Q: What is the target, and where does the binder sit?

A: It is PqqD, coenzyme PQQ synthesis protein D, from Streptomyces. The binder, a nanobody, sits against an exposed strand and the neighboring helices. All structures and binding effects here are computed predictions, not measurements.

Q: These are the sequences, numbered sequentially along each chain rather than by an antibody scheme.

Target: MAFRLHRHVTAVTTDTGMVILDERTGGYFELNGTGSATLTALLNGASQEEAVHRLTAGTDATPAQAAADVNAFLADLARRGLGSLA

Starting nanobody: QVQLVESGGGLVQAGGSLRLACIASGRTSSIKATAWFRQAPGKEREFVAAIPATGWYMYYGESVKGRFTISRDNAKNTVYLQMNRLKPEDTAVYFCAAVSEDIDELDDESEYRFWGQGTQVTVSS

The two are predicted to dock like this:
Amino acid sequence: MAFRLHRHVTAVTTDTGMVILDERTGGYFELNGTGSATLTALLNGASQEEAVHRLTAGTDATPAQAAADVNAFLADLARRGLGSLA
Amino acid sequence: QVQLVESGGGLVQAGGSLRLACIASGRTSSIKATAWFRQAPGKEREFVAAIPATGWYMYYGESVKGRFTISRDNAKNTVYLQMNRLKPEDTAVYFCAAVSEDIDELDDESEYRFWGQGTQVTVSS
């Protein structure tokens, strides 16, 4: 599944990761390096499987744990009104 | 059954920095989000910052964005609040709060179930 930010949501790359601004509410979010890399990959067309694979290649996480983390992250972003699964 | 204990409060000059810690114990694996709130004398409690359990993103209140950083160390069951460029207006009792459920509004204090006793931060001019 692909993930998309809503049209009122702006993402800006920073030195430490990424900042997400919800222009509708004024909400201000920061992503760490892991969150930034994961979201960037998905916005550029990577599948969730590809994102999981990248996480497992770079960390001690098992594929199951990486998948759970990606799913929770995306569910959280959706719950915050920042985006949705396509 | 989650217990939260704050530490790191104190007196600091304007422009200075402090780092608060919120140490969780009990059923810490069930925590879905942790947040800091603060209350200045005579004011309502104000949202400061929140970090979900994954720790991949953080949400900040308007008055502290760009100056405060919330972070998590899962190995220590600790959430930190790094406060930089402190102003007298940041003077307050700072509370750590947590919840074991998915919540809709990270900045709504009524959604948080577990609370610490608070730690005083005083910023002198």

The first candidate has Y to W at position 59, in CDR2, where the tyrosine lies against target G27, Y28 and F29. What happens?

A: Predicted affinity falls sharply. No reliable bound arrangement emerges, so it is only an inference that the larger ring fits poorly along the strand.

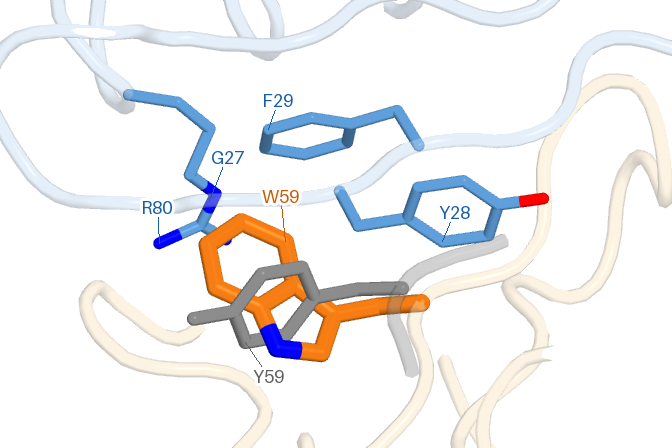
Y to W at position 59 near target G27, Y28, F29 and R80, with the old side chain gray, the new one orange and target residues blue. Only one of the repeated predictions is pictured each time, with dashes for its possible hydrogen bonds; some don't hold up in repeat predictions, and the text doesn't count them.

Q: And Y to W at position 57? This CDR2 tyrosine touches target F29, L31 and F73, and both contacts and hydrogen-bonds to D76 and R80.

A: That is predicted to weaken binding greatly. Tryptophan keeps the same neighbors but loses the hydrogen bond to R80, and may be too bulky here.

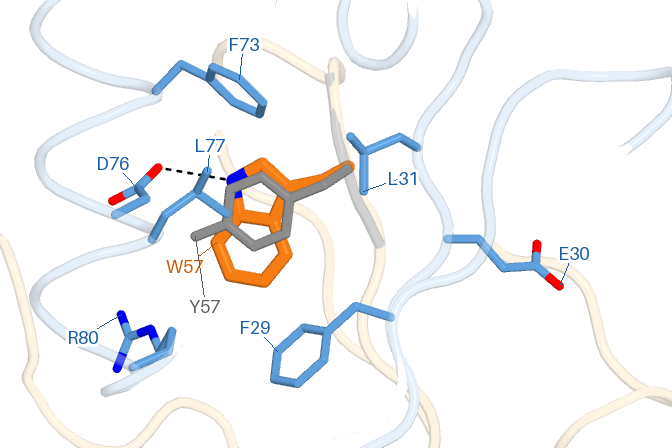
Y to W at position 57, among target F29, L31, F73, D76 and R80.

Q: Next come A to V at position 33, in CDR1, and I to V at position 103, in CDR3. A33 has no steady target contact, while I103's backbone hydrogen-bonds to target R80.

A: The pair is predicted to strengthen binding and becomes the current lead. Both valines behave like their predecessors, but binder D102 gains contact and a salt bridge with target R79. The loop may settle differently, though neither mutation can be credited alone.

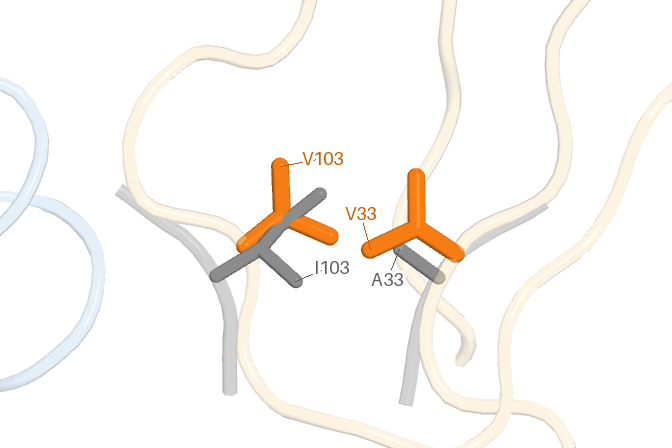
A to V at position 33 and I to V at position 103, with no target residue close enough to draw.

Q: What about P to G at position 52 with Y to K at position 59? The proline grazes target D76, and the tyrosine covers G27 through F29.

A: This candidate is predicted to bind much worse than the current lead. Glycine makes no steady contact, and lysine reaches only F29. Binder Y60 loses its backbone hydrogen bond with target Y28, and binder Y57 leaves target L31 and F73. Either mutation could be loosening CDR2.

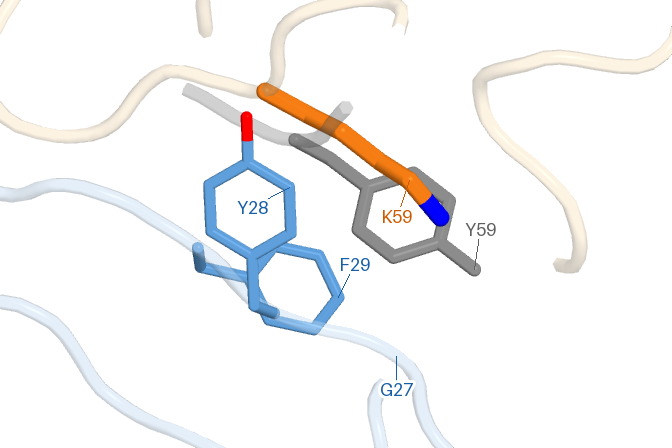
Y to K at position 59, beside target G27, Y28 and F29.

Q: Binder D102 touches and salt-bridges target R79. What does D to E at position 102 do?

A: Predicted affinity holds about level, so D102 stays. Glutamate keeps the bridge but approaches the similarly charged target D76, which may offset any benefit of its reach.

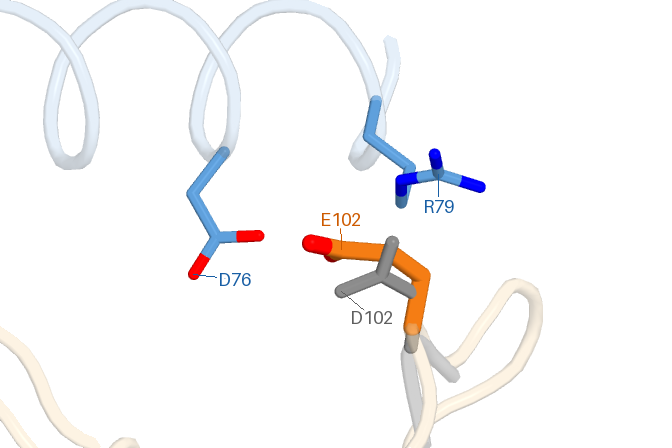
D to E at position 102, near target D76 and R79.

Q: And I to N at position 31, a CDR1 residue without steady target contact?

A: Predicted binding is essentially unchanged, and the mutation is not kept. Asparagine also stays clear of the target, which probably explains the indifference.

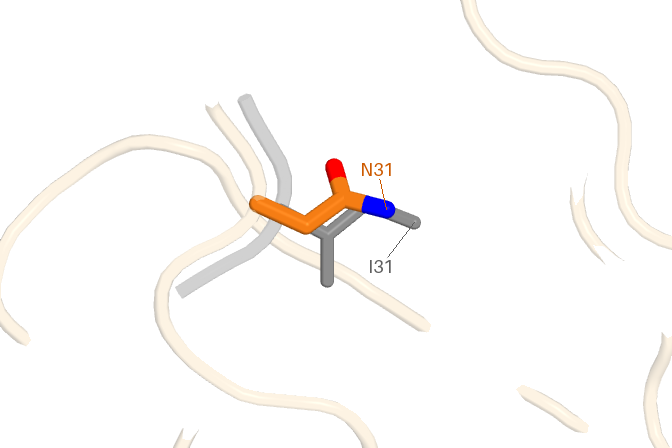
I to N at position 31, with no target residue near enough to show.

Q: Binder M58 pairs its backbone with target E30 and rests against that residue. How does M to R at position 58 fare?

A: Predicted affinity drops steeply. Arginine keeps the backbone bond and forms a salt bridge with E30, but binder Y57 loses target F73. An exposed charge pair often earns little because both partners must shed water, and it may not repay the disturbed packing.

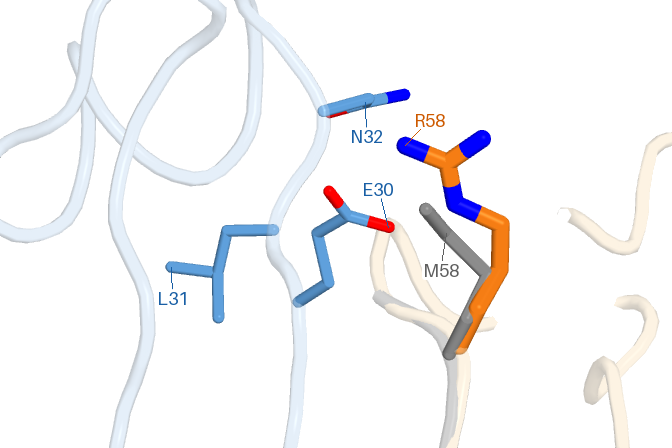
M to R at position 58, beside target E30, L31 and N32.

Q: Now take Y to N at position 57 and Y to L at position 59. In the current lead, Y57 touches target F29, L31, F73 and D76, hydrogen-bonding to the last, while Y59 spans G27 through F29.

A: Together they are predicted to weaken binding severely. Asparagine retains F73 and the D76 bond, leucine retains only F29, and binder Y60 loses its backbone bond to target Y28. Reduced hydrophobic coverage is a plausible cause, though the two effects cannot be separated.

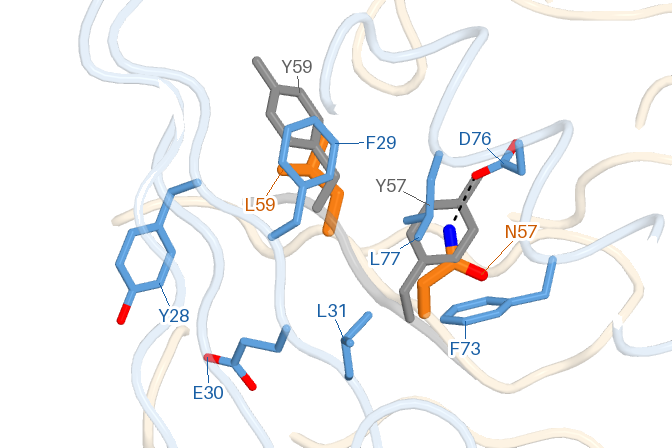
Y to N at position 57 and Y to L at position 59, near target Y28, F29, L31, F73 and D76.

Q: What of G to T at position 55 with Y to F at position 57? The glycine's backbone hydrogen-bonds to target N32, and the tyrosine's hydroxyl can bond to target D76.

A: The candidate is predicted to bind far worse. Threonine trades the N32 bond for one to D76, while phenylalanine touches target F29, L31, D76 and R80 without hydrogen bonding. The loop may need glycine's flexibility, but this pair alone cannot establish that.

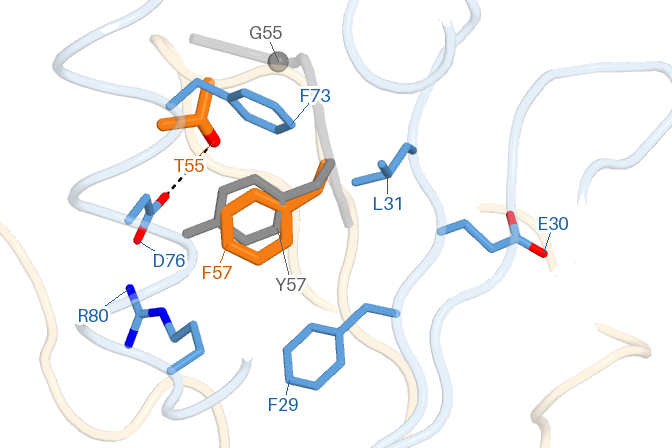
G to T at position 55 and Y to F at position 57, near target F29, L31, F73, D76 and R80.

Q: Then M to Y at position 58 and E to Y at position 105? M58 lies along target E30, and E105 only brushes target R80.

A: Predicted affinity falls. Y58 keeps the E30 contacts and adds target N32, Y105 remains peripheral, and binder Y60 loses touch with E30. The new ring at 58 might displace Y60, although neither mutation is isolated.

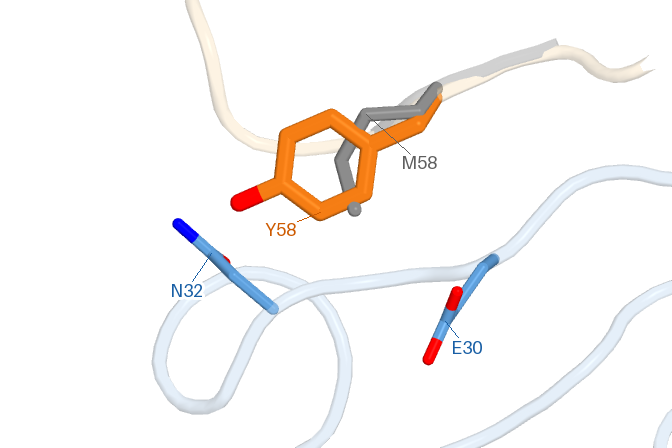
M to Y at position 58, next to target E30 and N32.

Q: In CDR3, L106 leans on target R80. What follows from L to V at position 106?

A: A large fall in predicted affinity, with no dependable placement of the binder. Valine is shorter and branches nearer the backbone, so it may fail to reach the nonpolar stem of R80.

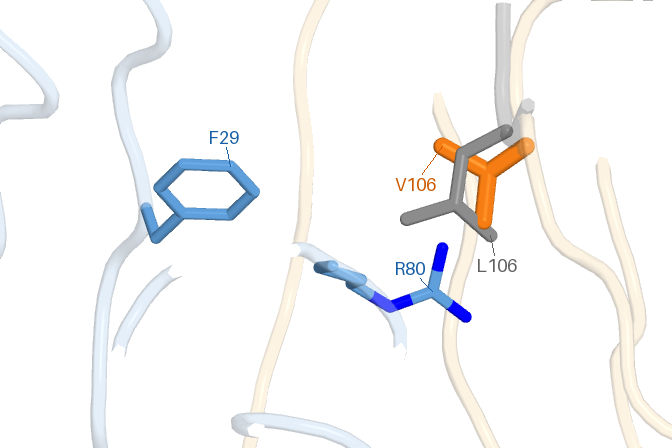
L to V at position 106, near target F29 and R80.

Q: And D to E at position 104? The aspartate salt-bridges target R79, and its backbone hydrogen-bonds to target R80.

A: Predicted affinity scarcely moves, and the current lead stands. Glutamate preserves both interactions, suggesting that either acid's length serves.

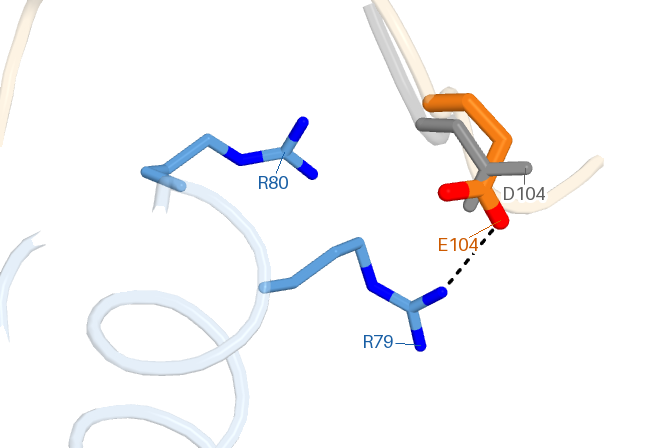
D to E at position 104, beside target R79 and R80.

Q: Suppose Y to W at position 59 is combined with D to E at position 102. The original residues meet target G27 through F29 and R79, respectively.

A: This is predicted to bind much worse. Tryptophan touches the same strand residues, but binder Y60 loses its backbone bond to target Y28. Glutamate keeps its bridge and again nears target D76. Since it is neutral alone, tryptophan is the likelier cause, perhaps by disturbing the strand pairing.

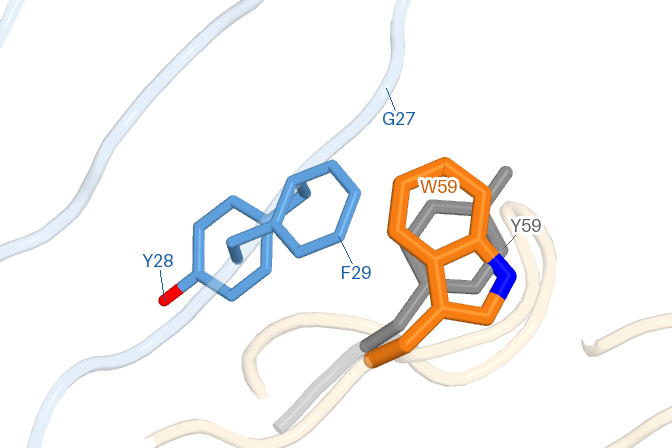
Y to W at position 59, against target G27, Y28 and F29.

Q: What about Y to F at position 57 by itself, removing the hydroxyl from the ring that meets target F29, L31, F73 and D76?

A: Predicted binding stays about the same, so it is not adopted. Phenylalanine keeps F29 and L31, and exchanges F73 and D76 for target L77, R80 and L82. The D76 hydrogen bond appears dispensable, which points to threonine 55 as the problem in the earlier pair.

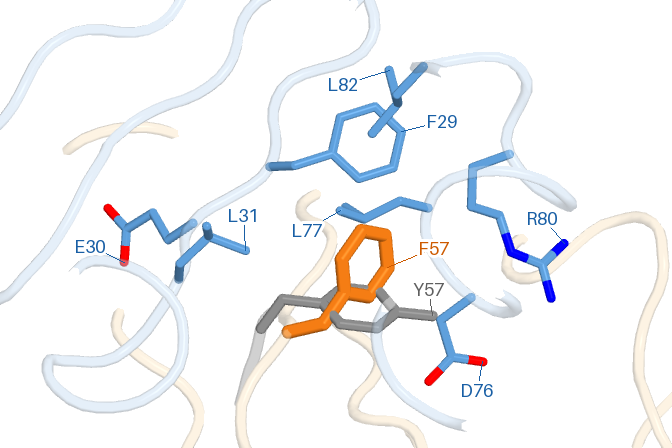
Y to F at position 57, among target F29, L31, L77, R80 and L82.

Q: And Y to L at position 57, replacing that same ring and its bond to target D76?

A: Predicted affinity rises substantially, making this the current lead. Leucine touches target F29, L31, D76 and L77. Binder P52, T54 and W56 also gain contact with target D76, A72 and N32, respectively. A compact hydrophobic side chain probably fits this pocket better than a ring, letting the loop settle closer.

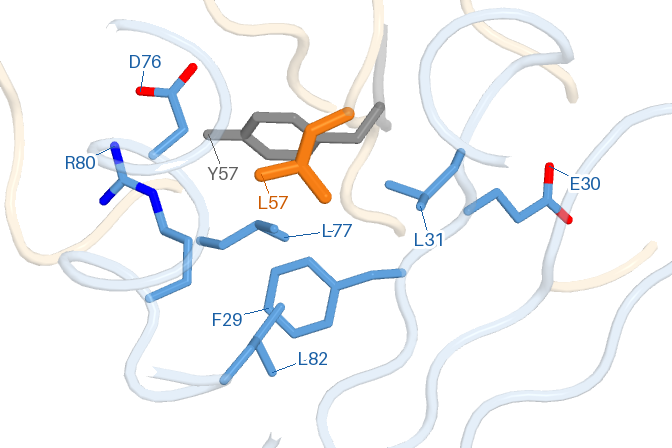
Y to L at position 57, among target F29, L31, D76 and L77.

Q: Binder P52 now rests against target D76. How does P to M at position 52 do?

A: It is predicted to strengthen binding and joins the current lead. Methionine also touches D76, while binder T54 loses target A72 and binder Y59 loses target Y28. These contacts do not explain the gain, though replacing a rigid proline may relax the loop.

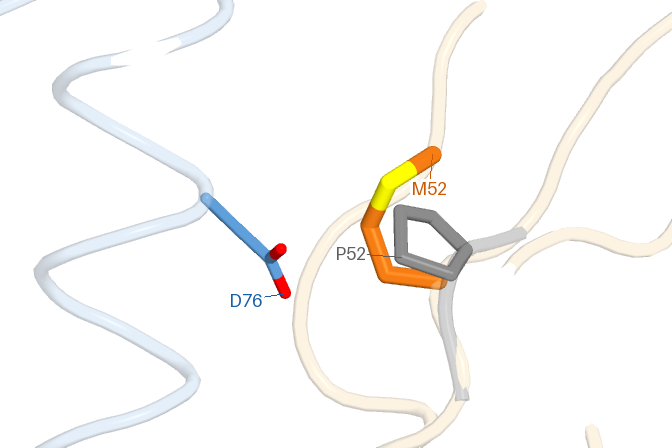
P to M at position 52, beside target D76.

Q: What about W to K at position 56? The tryptophan pairs its backbone with target N32 and nestles among N32, T34, G35, T38, L55, D69, V70 and F73.

A: That mutation is predicted to weaken binding. Lysine keeps the backbone bond but touches only N32, G35 and F73. A slender, charged chain probably cannot fill the space between the helices as the broad ring does.

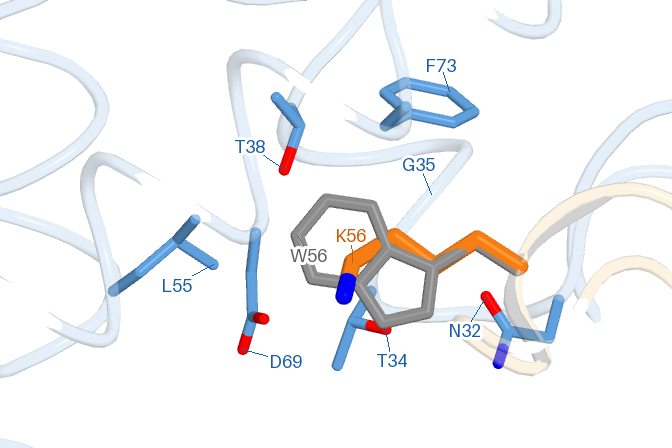
W to K at position 56, near target N32, G35, T38, L55 and F73.

Q: And L to S at position 57, where leucine meets target F29, L31, D76 and L77?

A: Predicted affinity falls heavily. Serine merely skims target E30, L31, F73 and D76. Binder Y59 loses target G27, and binder Y60 loses target Y28, backbone bond included. Small and polar, serine likely leaves the pocket underfilled and the adjoining strand unsupported.

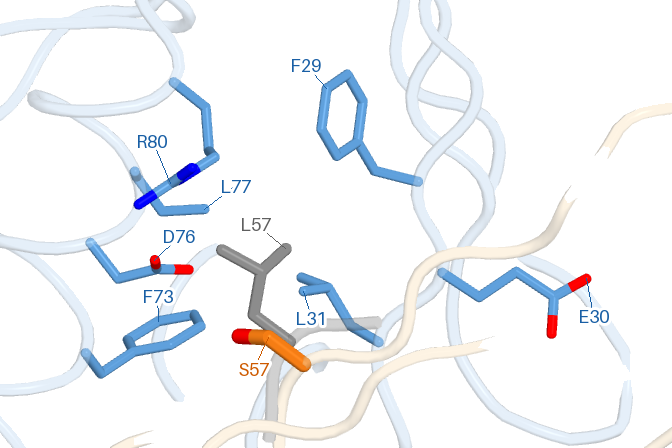
L to S at position 57, near target F29, L31, F73, D76 and L77.

Q: What does D to S at position 102 do, given the aspartate's salt bridge with target R79?

A: Predicted affinity is little changed, and the current lead is retained. Serine still touches R79 without the bridge, so that charge pair seems to contribute little.

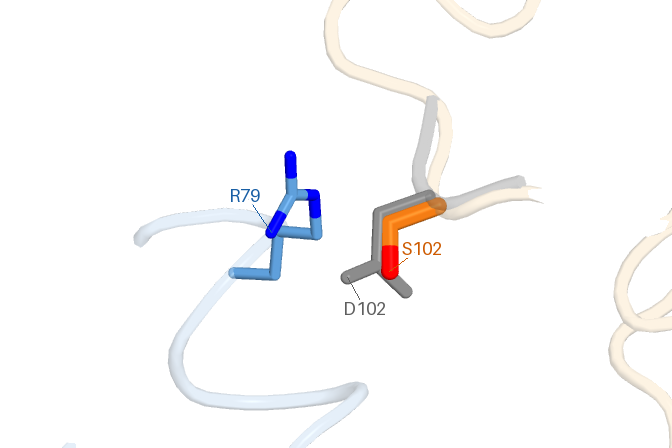
D to S at position 102, next to target R79.

Q: Which design is best overall?

A: The one carrying A to V at position 33, P to M at position 52, Y to L at position 57 and I to V at position 103. It is predicted to bind much better than the start, with a confidently modelled interface.

Final nanobody: QVQLVESGGGLVQAGGSLRLACIASGRTSSIKVTAWFRQAPGKEREFVAAIMATGWLMYYGESVKGRFTISRDNAKNTVYLQMNRLKPEDTAVYFCAAVSEDVDELDDESEYRFWGQGTQVTVSS

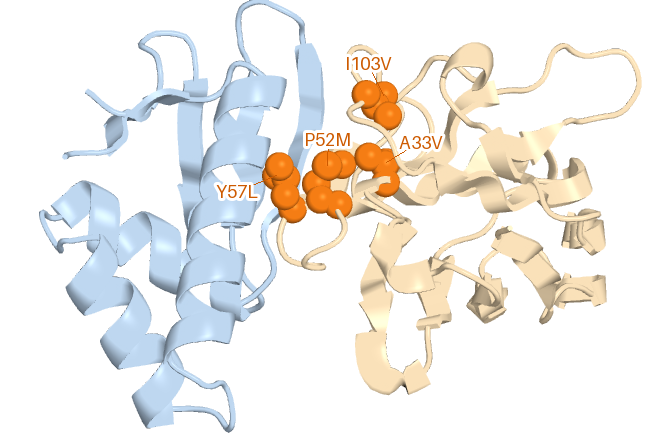
The final complex, with the target pale blue, the binder pale orange and the side chains that differ from the start as orange spheres.

Q: What does this target want from a binder?

A: The predictions favor a CDR2 laid along the target's strand, with backbone bonds from binder W56, M58 and Y60 to target N32, E30 and Y28. They favor a broad aromatic at binder position 56, a compact hydrophobic leucine at 57, methionine at 52 and 58, tyrosine at 59 and probably glycine at 55. In CDR3, they favor leucine at 106 against target R80 and accept either acid at 104 facing target R79, while 102 is tolerant.

They disfavor tryptophan at 57 or 59, small polar residues at 57, lysine at 56, arginine at 58 and valine at 106. Close fit and intact backbone pairing appear to matter more than an extra salt bridge.